# A minibinder interface on the CRISPR-associated endoribonuclease Cas2e

The target is Cas2e, a bacterial endoribonuclease of the type I-E CRISPR system. The site is a surface of β-strands and adjoining loops, which an 88-residue minibinder meets mainly through helices 1 and 3. All structures and binding outcomes described here are computational predictions, and none comes from an assay.

Target sequence: MALVVVVTRDVADRFRGYLASVMLEVSTGVYVAPRMNKGVRERTWSVLAEWHRCEPRGSVAMVWRERTRSGVSGSRSWGRR

Starting binder sequence: DNEEKLIKLWAILKYFVEKMEGYIEAGENEKVGELFAQLRKELKKLGFSPTGILTIVLTVLAYITDDEEEFEEYVEEVKEFFEEFAEQ

Structure prediction before any mutation:
């Protein structure tokens, strides 16, 4: 189970709809989830990455902290340069 | 400034989560309340609205508690705390 933060910029509306279905929007383009299991986290990223490949626009970054392993953290991102 | 906002928010969350986990394990609820007050101030500096701040605080609380009953007990304390501040 992990605390997850996702931040987006200039992404298509479908990103907001999807992220809002699995996370809580705390401001425009900023999403949090208190307890996202690894499977849901990886699937969430897979959906975002697939959408980006099909329509590369904007940027997305995801960071997380796993509760059970001394706060093991990770990150993934993509975006225009 | 997507990445800068993420970096700042994440640094704040990691700091407060570690502190809160320690105090909860020790049973020091009053110190947890003080940390939530400090977290609120930091999130306000980042430009989050009152609703966004409350959502983040509740997300942190849900992350650090072990079950829904424990979460609900803390949620009532947090809500009362925020209402008291709003009245001042």
């Amino acid at each position: 189970m992990a605390l997850v933060v996702v931040v987006t910029r200039d992404v298509a509306d479908r990103f907001r709809g999807y992220l809002a279905s699995v996370m809580l929007e705390v401001s425009t383009g900023v999403y949090v989830a208190p307890r996202m299991n690894k499977g849901v986290r990886e699937r969430t990223w897979s959906v975002l990455a697939e959408w980006h490949r099909c329509e590369p626009r904007g940027s997305v970054a995801m960071v997380w902290r796993e509760r059970t392993r001394s706060g093991v953290s990770g990150s993934r991102s993509w975006g225009r340069r | 400034d997507n990445e800068e906002k993420l970096i700042k928010l994440w640094a704040i969350l990691k700091y407060f989560v570690e502190k809160m986990e320690g105090y909860i394990e020790a049973g020091e609820n009053e110190k947890v309340g003080e940390l939530f007050a400090q977290l609120r101030k930091e999130l306000k500096k980042l430009g989050f609205s009152p609703t966004g701040i409350l959502t983040i605080v509740l997300t942190v609380l849900a992350y650090i508690t072990d079950d829904e009953e424990e979460f609900e007990e803390y949620v009532e304390e947090v809500k009362e705390f925020f209402e008291e501040f709003a009245e001042q």

Each variant is made from, and compared with, the best design so far, called the reference. All replacements are in the binder.

## Helix 1 and the strand surface

Replacing leucine 6 with alanine and lysine 14 with asparagine gives a variant that is predicted to bind better. Leu6 lies against target Val5, Val7 and Val63, whereas the smaller alanine retains only Val7. Lys14 merely grazes target Ser73, but asparagine hydrogen-bonds to target Arg65. Relief of crowding and the new polar contact are both plausible contributors. The variant becomes the reference.

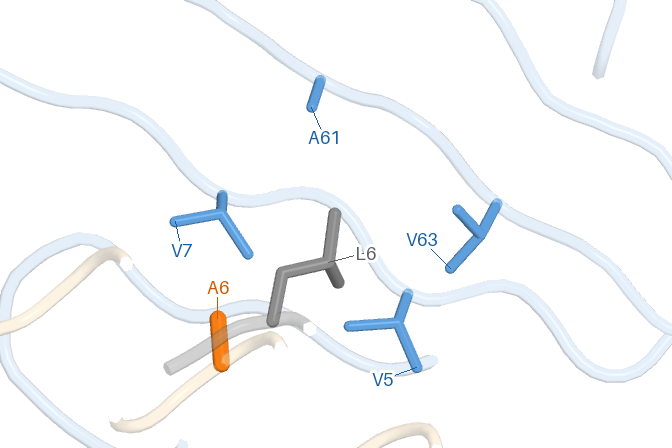
Leucine 6 to alanine beside target Val5, Val7, Ala61 and Val63, with the old side chain gray, the new one orange and target residues blue. Each close-up shows one of several predicted models, with close polar atoms joined by dashes; only those that persist from model to model count as bonds in the text.

## Helices 1 and 3 and the adjoining loops

With leucine 13 changed to arginine and alanine 62 to leucine, computed binding goes down sharply. In the reference, Leu13 lightly touches target Val5, while Ala62 rests on target Pro34 and makes a backbone hydrogen bond to target Arg35. The variant cannot be placed with confidence. A charge near nonpolar strands or extra bulk against the proline could be responsible, and neither is kept.

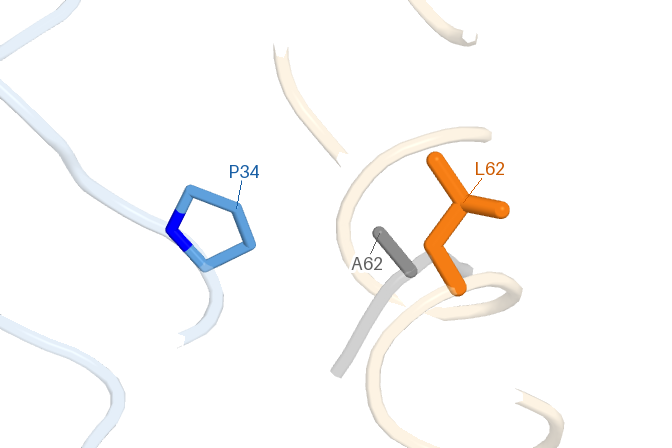
Alanine 62 to leucine beside target Pro34, with the variant laid onto the earlier design's pose.

The combination of leucine 9 to isoleucine and tyrosine 63 to tryptophan is predicted to bind worse. Leu9 only brushes target Val30 and Val32, and isoleucine packs against Val5 and Val30. Tyr63 contacts target Ala2, Leu3, Arg65 and Arg67, hydrogen-bonds to Arg65, and bonds through the backbone to Arg35 and Arg67. Tryptophan keeps only the packing with Leu3 and Arg65, so the lost hydrogen bonds may outweigh any gain at position 9. The reference stands.

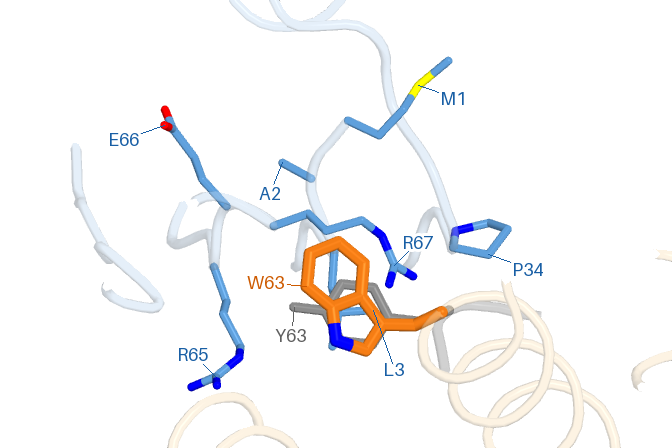
Tyrosine 63 to tryptophan among target Ala2, Leu3, Pro34, Arg65 and Arg67.

Tyrosine 63 to phenylalanine with threonine 65 to isoleucine is predicted to be tolerated, without gain, and is not adopted. Phenylalanine lacks the hydroxyl and loses the hydrogen bond to target Arg65, but preserves the backbone bonds and adds packing with target Pro34 and Glu66. Binder Ile65, in the loop after helix 3, retains threonine's backbone bond to target Arg35, an interaction that needs no particular side chain.

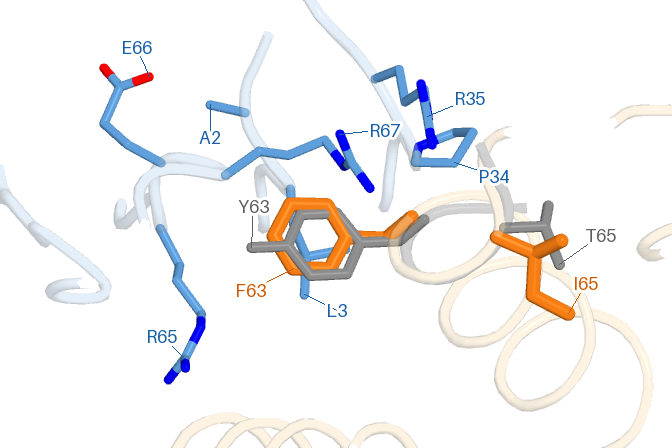
Tyrosine 63 to phenylalanine and threonine 65 to isoleucine near target Leu3, Pro34, Arg35, Arg65 and Arg67.

Glycine 52 to valine together with threonine 59 to phenylalanine is computed to be highly unfavorable. Both lie in helix 3, where Gly52 just reaches target Val26 and Thr59 sits on target Val32 and Pro34. No reliable binding arrangement emerges, and the variant is dropped. This face may lack room for larger side chains, although either replacement could be the cause.

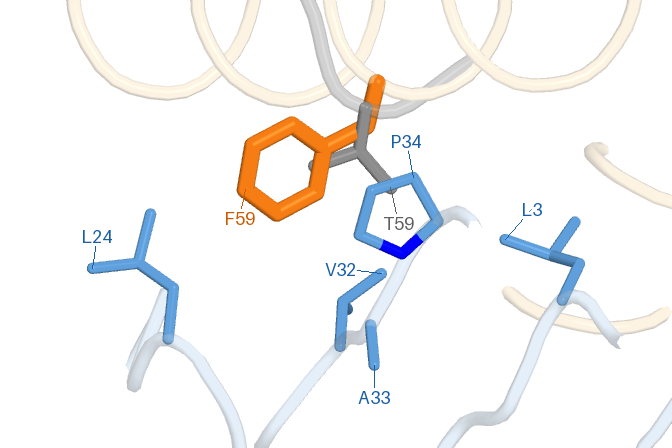
Threonine 59 to phenylalanine near target Leu24, Val32, Ala33 and Pro34.

## The amino-terminal helix and the end of helix 3

Asparagine 2 to histidine, at the start of helix 1, leaves computed binding about the same. Asparagine hydrogen-bonds to the backbone of target Thr28. Histidine bonds instead to that of target Thr8 and lies against Val7 and Gly29. The exchange appears roughly even, and Asn2 stays.

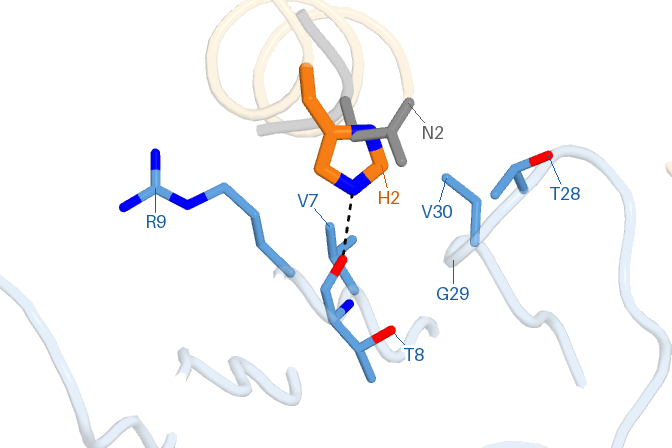
Asparagine 2 to histidine near target Val7, Thr8, Thr28 and Gly29.

When leucine 9 becomes isoleucine and leucine 13 becomes phenylalanine, the modelled interaction gets much weaker. Both leucines touch the target only lightly, whereas Ile9 packs against target Val30 and Phe13 against Leu3, Val5 and Val32. However, binder Asn2 and Ile64 lose their hydrogen bonds to target Thr28 and Arg67, respectively. The ring may wedge the surfaces apart, but its effect is not isolated. Both leucines are retained.

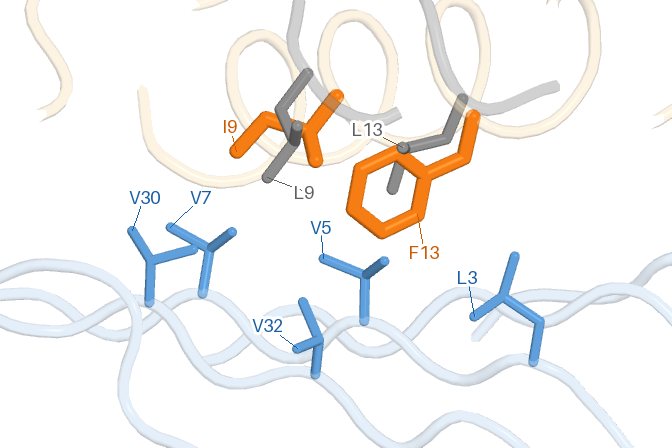
Leucine 13 to phenylalanine and leucine 9 to isoleucine over target Leu3, Val5, Val30 and Val32.

On its own, tyrosine 63 to tryptophan is predicted to be damaging. The binder shifts, and tryptophan lies against target Leu3, Pro34 and Arg35, giving up tyrosine's contacts with Ala2, Arg65 and Arg67. Binder Glu21 also loses its salt bridge to target Arg65. Since the phenylalanine variant is tolerated, the larger ring is a likelier cause than the missing hydroxyl. Tyrosine stays.

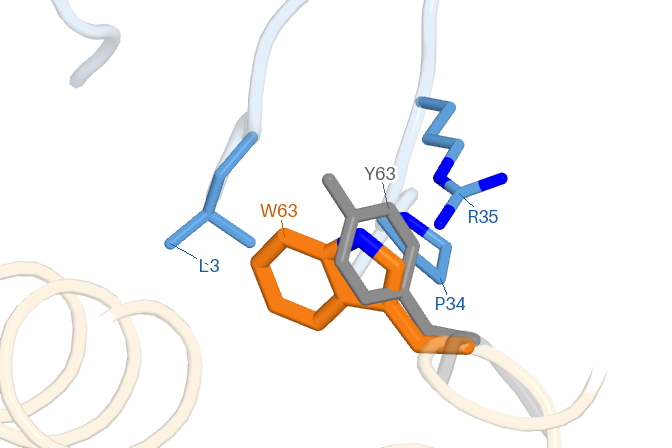
Tyrosine 63 to tryptophan near target Leu3, Pro34 and Arg35, with the old binder laid onto the new pose.

Computed binding goes up with asparagine 2 to valine and threonine 65 to isoleucine. Valine trades the hydrogen bond to target Thr28 for packing against target Val7, Thr8, Ser59, Val60 and Ala61. Binder Ile65 loses threonine's bond to target Arg35 and has no persistent contact. The pose shifts, bringing binder Lys5 onto target Val7 and binder Leu9 onto target Val5. Valine's fit to this largely nonpolar patch is the likelier explanation, though it is not tested alone. Both replacements enter the reference.

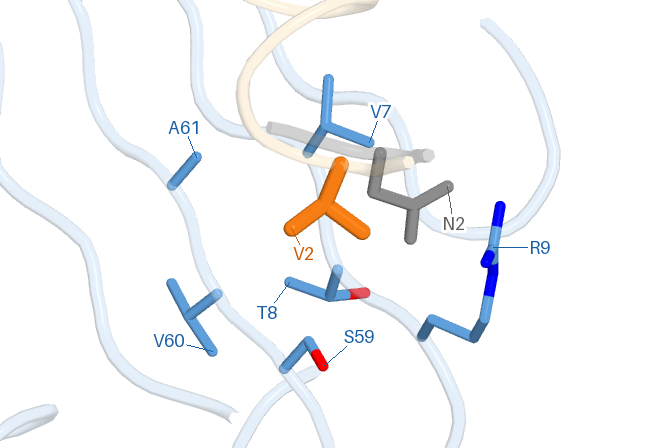
Asparagine 2 to valine near target Val7, Thr8, Ser59, Val60 and Ala61, with the old binder laid onto the new pose.

## The strand surface and the target's arginines

Tryptophan 10 to methionine, in helix 1, is predicted to be advantageous. Tryptophan covers target Leu3, Val5, Val63, Trp64, Arg65 and Ser73 and hydrogen-bonds to the Leu3 backbone. Methionine gives up that bond and Ser73 but keeps the remaining packing and reaches Val4. Binder Ala6 now meets target Val63, and binder Leu13 meets target Leu3, suggesting that the slimmer, flexible side chain lets the helix settle more closely. Met10 is carried forward.

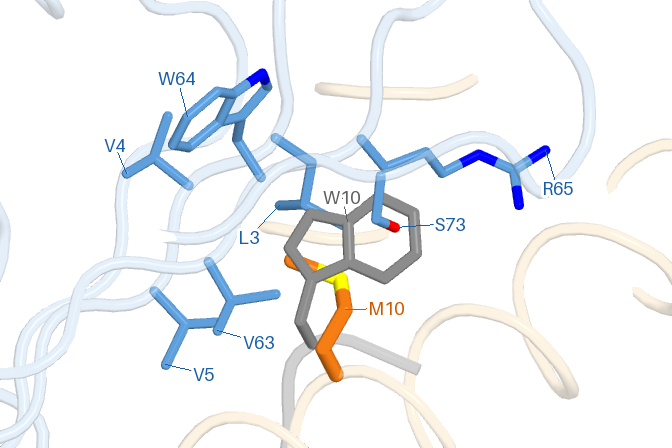
Tryptophan 10 to methionine against target Leu3, Val4, Val5, Val63, Trp64 and Arg65.

Glutamate 18 to aspartate with tyrosine 63 to phenylalanine is computed to be neutral. The shorter acid preserves the salt bridge to target Arg65. Phenylalanine loses tyrosine's hydrogen bonds to Arg65 and the target Glu66 backbone, but occupies the same site and adds packing with Ala2 and Glu66, which may compensate. The reference is unchanged.

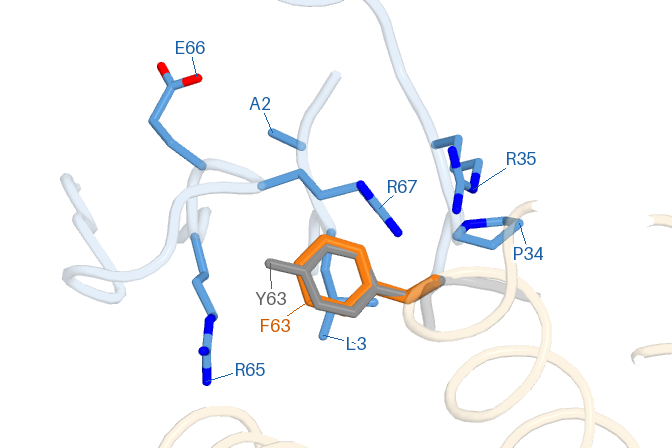
Tyrosine 63 to phenylalanine among target Ala2, Leu3, Pro34, Arg65, Glu66 and Arg67.

The modelled interaction gets weaker with valine 2 to phenylalanine and glutamate 18 to serine. Phenylalanine keeps most of valine's partners but loses target Thr8, while binder Lys5 and Ala6 part from target Val7 and Val63, respectively. Serine, short and uncharged, cannot maintain the salt bridge to target Arg65. Either a lifted helix or the missing charge could explain the result, and the variant is set aside.

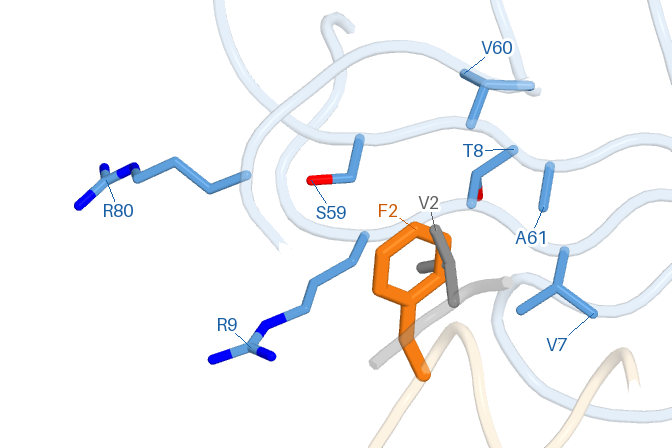
Valine 2 to phenylalanine near target Val7, Thr8, Arg9, Ser59, Val60 and Ala61.

Changing glutamate 3 to glycine and lysine 5 to leucine makes little difference to computed binding. Glycine forfeits the hydrogen bond to target Ser77 and only skims Ala61. Leucine lies on target Val7 as lysine does, suggesting that this contact needs only a hydrocarbon chain. Neither is adopted.

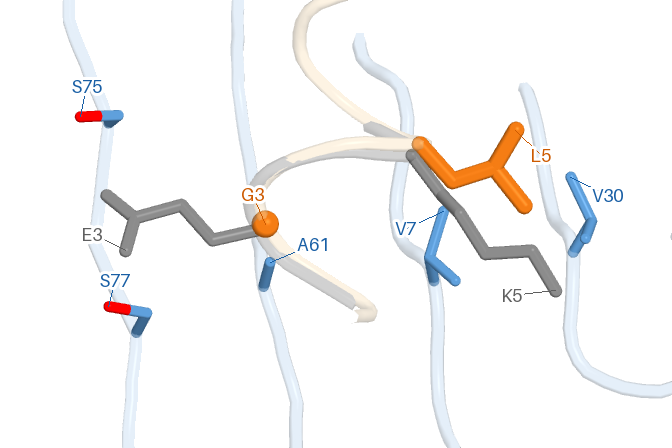
Glutamate 3 to glycine and lysine 5 to leucine near target Val7, Ala61 and Ser77.

The variant with alanine 6 changed to tyrosine is predicted to bind far worse. Tyrosine keeps alanine's contacts with target Val7 and Val63 and adds Ala61, but binder Val2 loses target Ser59, Val60 and Ala61. The ring probably props the start of helix 1 away from the strands, consistent with the earlier gain when alanine replaces leucine. Ala6 remains.

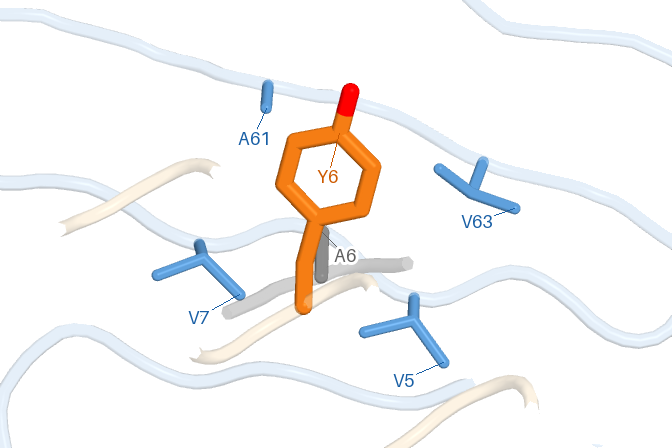
Alanine 6 to tyrosine against target Val5, Val7, Ala61 and Val63.

Alanine 11 to asparagine, paired with tyrosine 63 to phenylalanine, is predicted to bind about as well as the reference, which is retained. Ala11 has no lasting contact, and asparagine scarcely reaches target Val72. Phenylalanine again preserves the ring packing and the backbone bonds to target Arg35 and Arg67, so the hydroxyl appears dispensable.

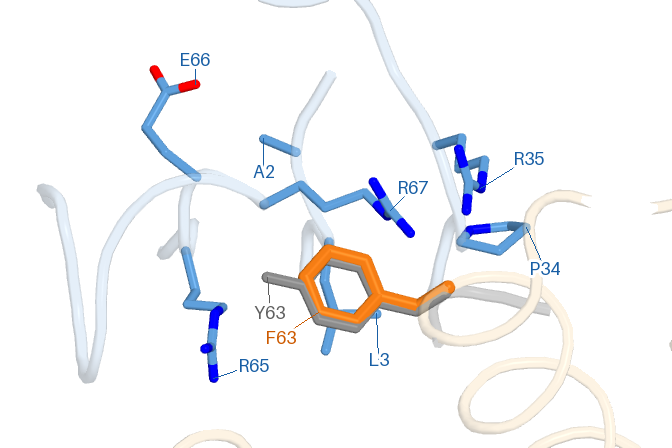
Tyrosine 63 to phenylalanine near target Leu3, Pro34, Arg35, Arg65 and Arg67.

Replacing isoleucine 64 and isoleucine 65 with valines leaves the modelled interaction essentially unchanged. Position 64 loses its backbone hydrogen bond to target Arg67, while position 65 goes from a glancing contact with target Arg35 to a backbone bond. These effects may cancel, and the isoleucines stay.

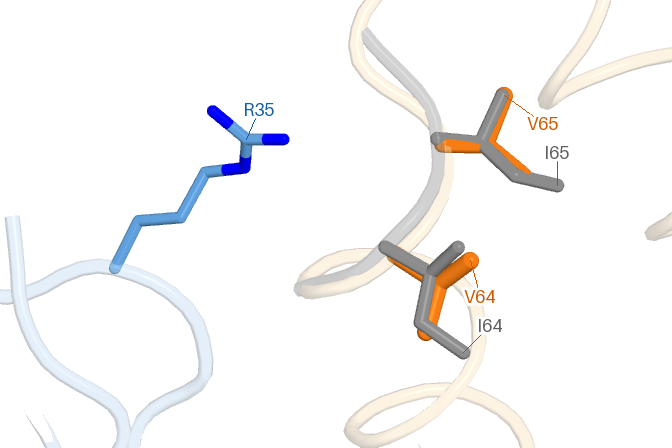
Isoleucine 64 to valine and isoleucine 65 to valine beside target Arg35.

## The interface as a whole

The best design carries asparagine 2 to valine, leucine 6 to alanine, tryptophan 10 to methionine, lysine 14 to asparagine and threonine 65 to isoleucine. It is predicted to bind far better than the starting design, and its interface is modelled with confidence.

Final binder sequence: DVEEKAIKLMAILNYFVEKMEGYIEAGENEKVGELFAQLRKELKKLGFSPTGILTIVLTVLAYIIDDEEEFEEYVEEVKEFFEEFAEQ

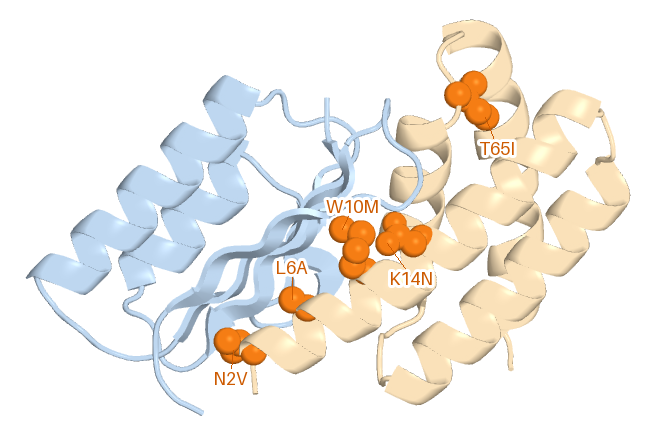
The final complex, with the target pale blue, the binder pale orange and side chains that differ from the start as orange spheres.

The predictions favor modest nonpolar side chains where helix 1 crosses the target's valine-rich strands: valine at binder position 2, alanine at 6, flexible methionine at 10, and leucines at 9 and 13. Binder Asn14 and an acid at 18 complement target Arg65, though neither is tested alone.

Binder Phe48, Thr55 and Ile56 cover target Val26, and binder Thr59 and Ala62 fit against target Pro34. Position 63 favors tyrosine or phenylalanine, with nearby backbone hydrogen bonds and binder Asp66 engaging target Arg35 and Arg67.

The main predicted liability is excess bulk. Tyrosine at 6 and tryptophan at 10 or 63 are individually disfavored, while paired replacements argue less directly against larger side chains at 2, 13, 52, 59 and 62. Added contacts appear to help only when the rest of the binder stays seated.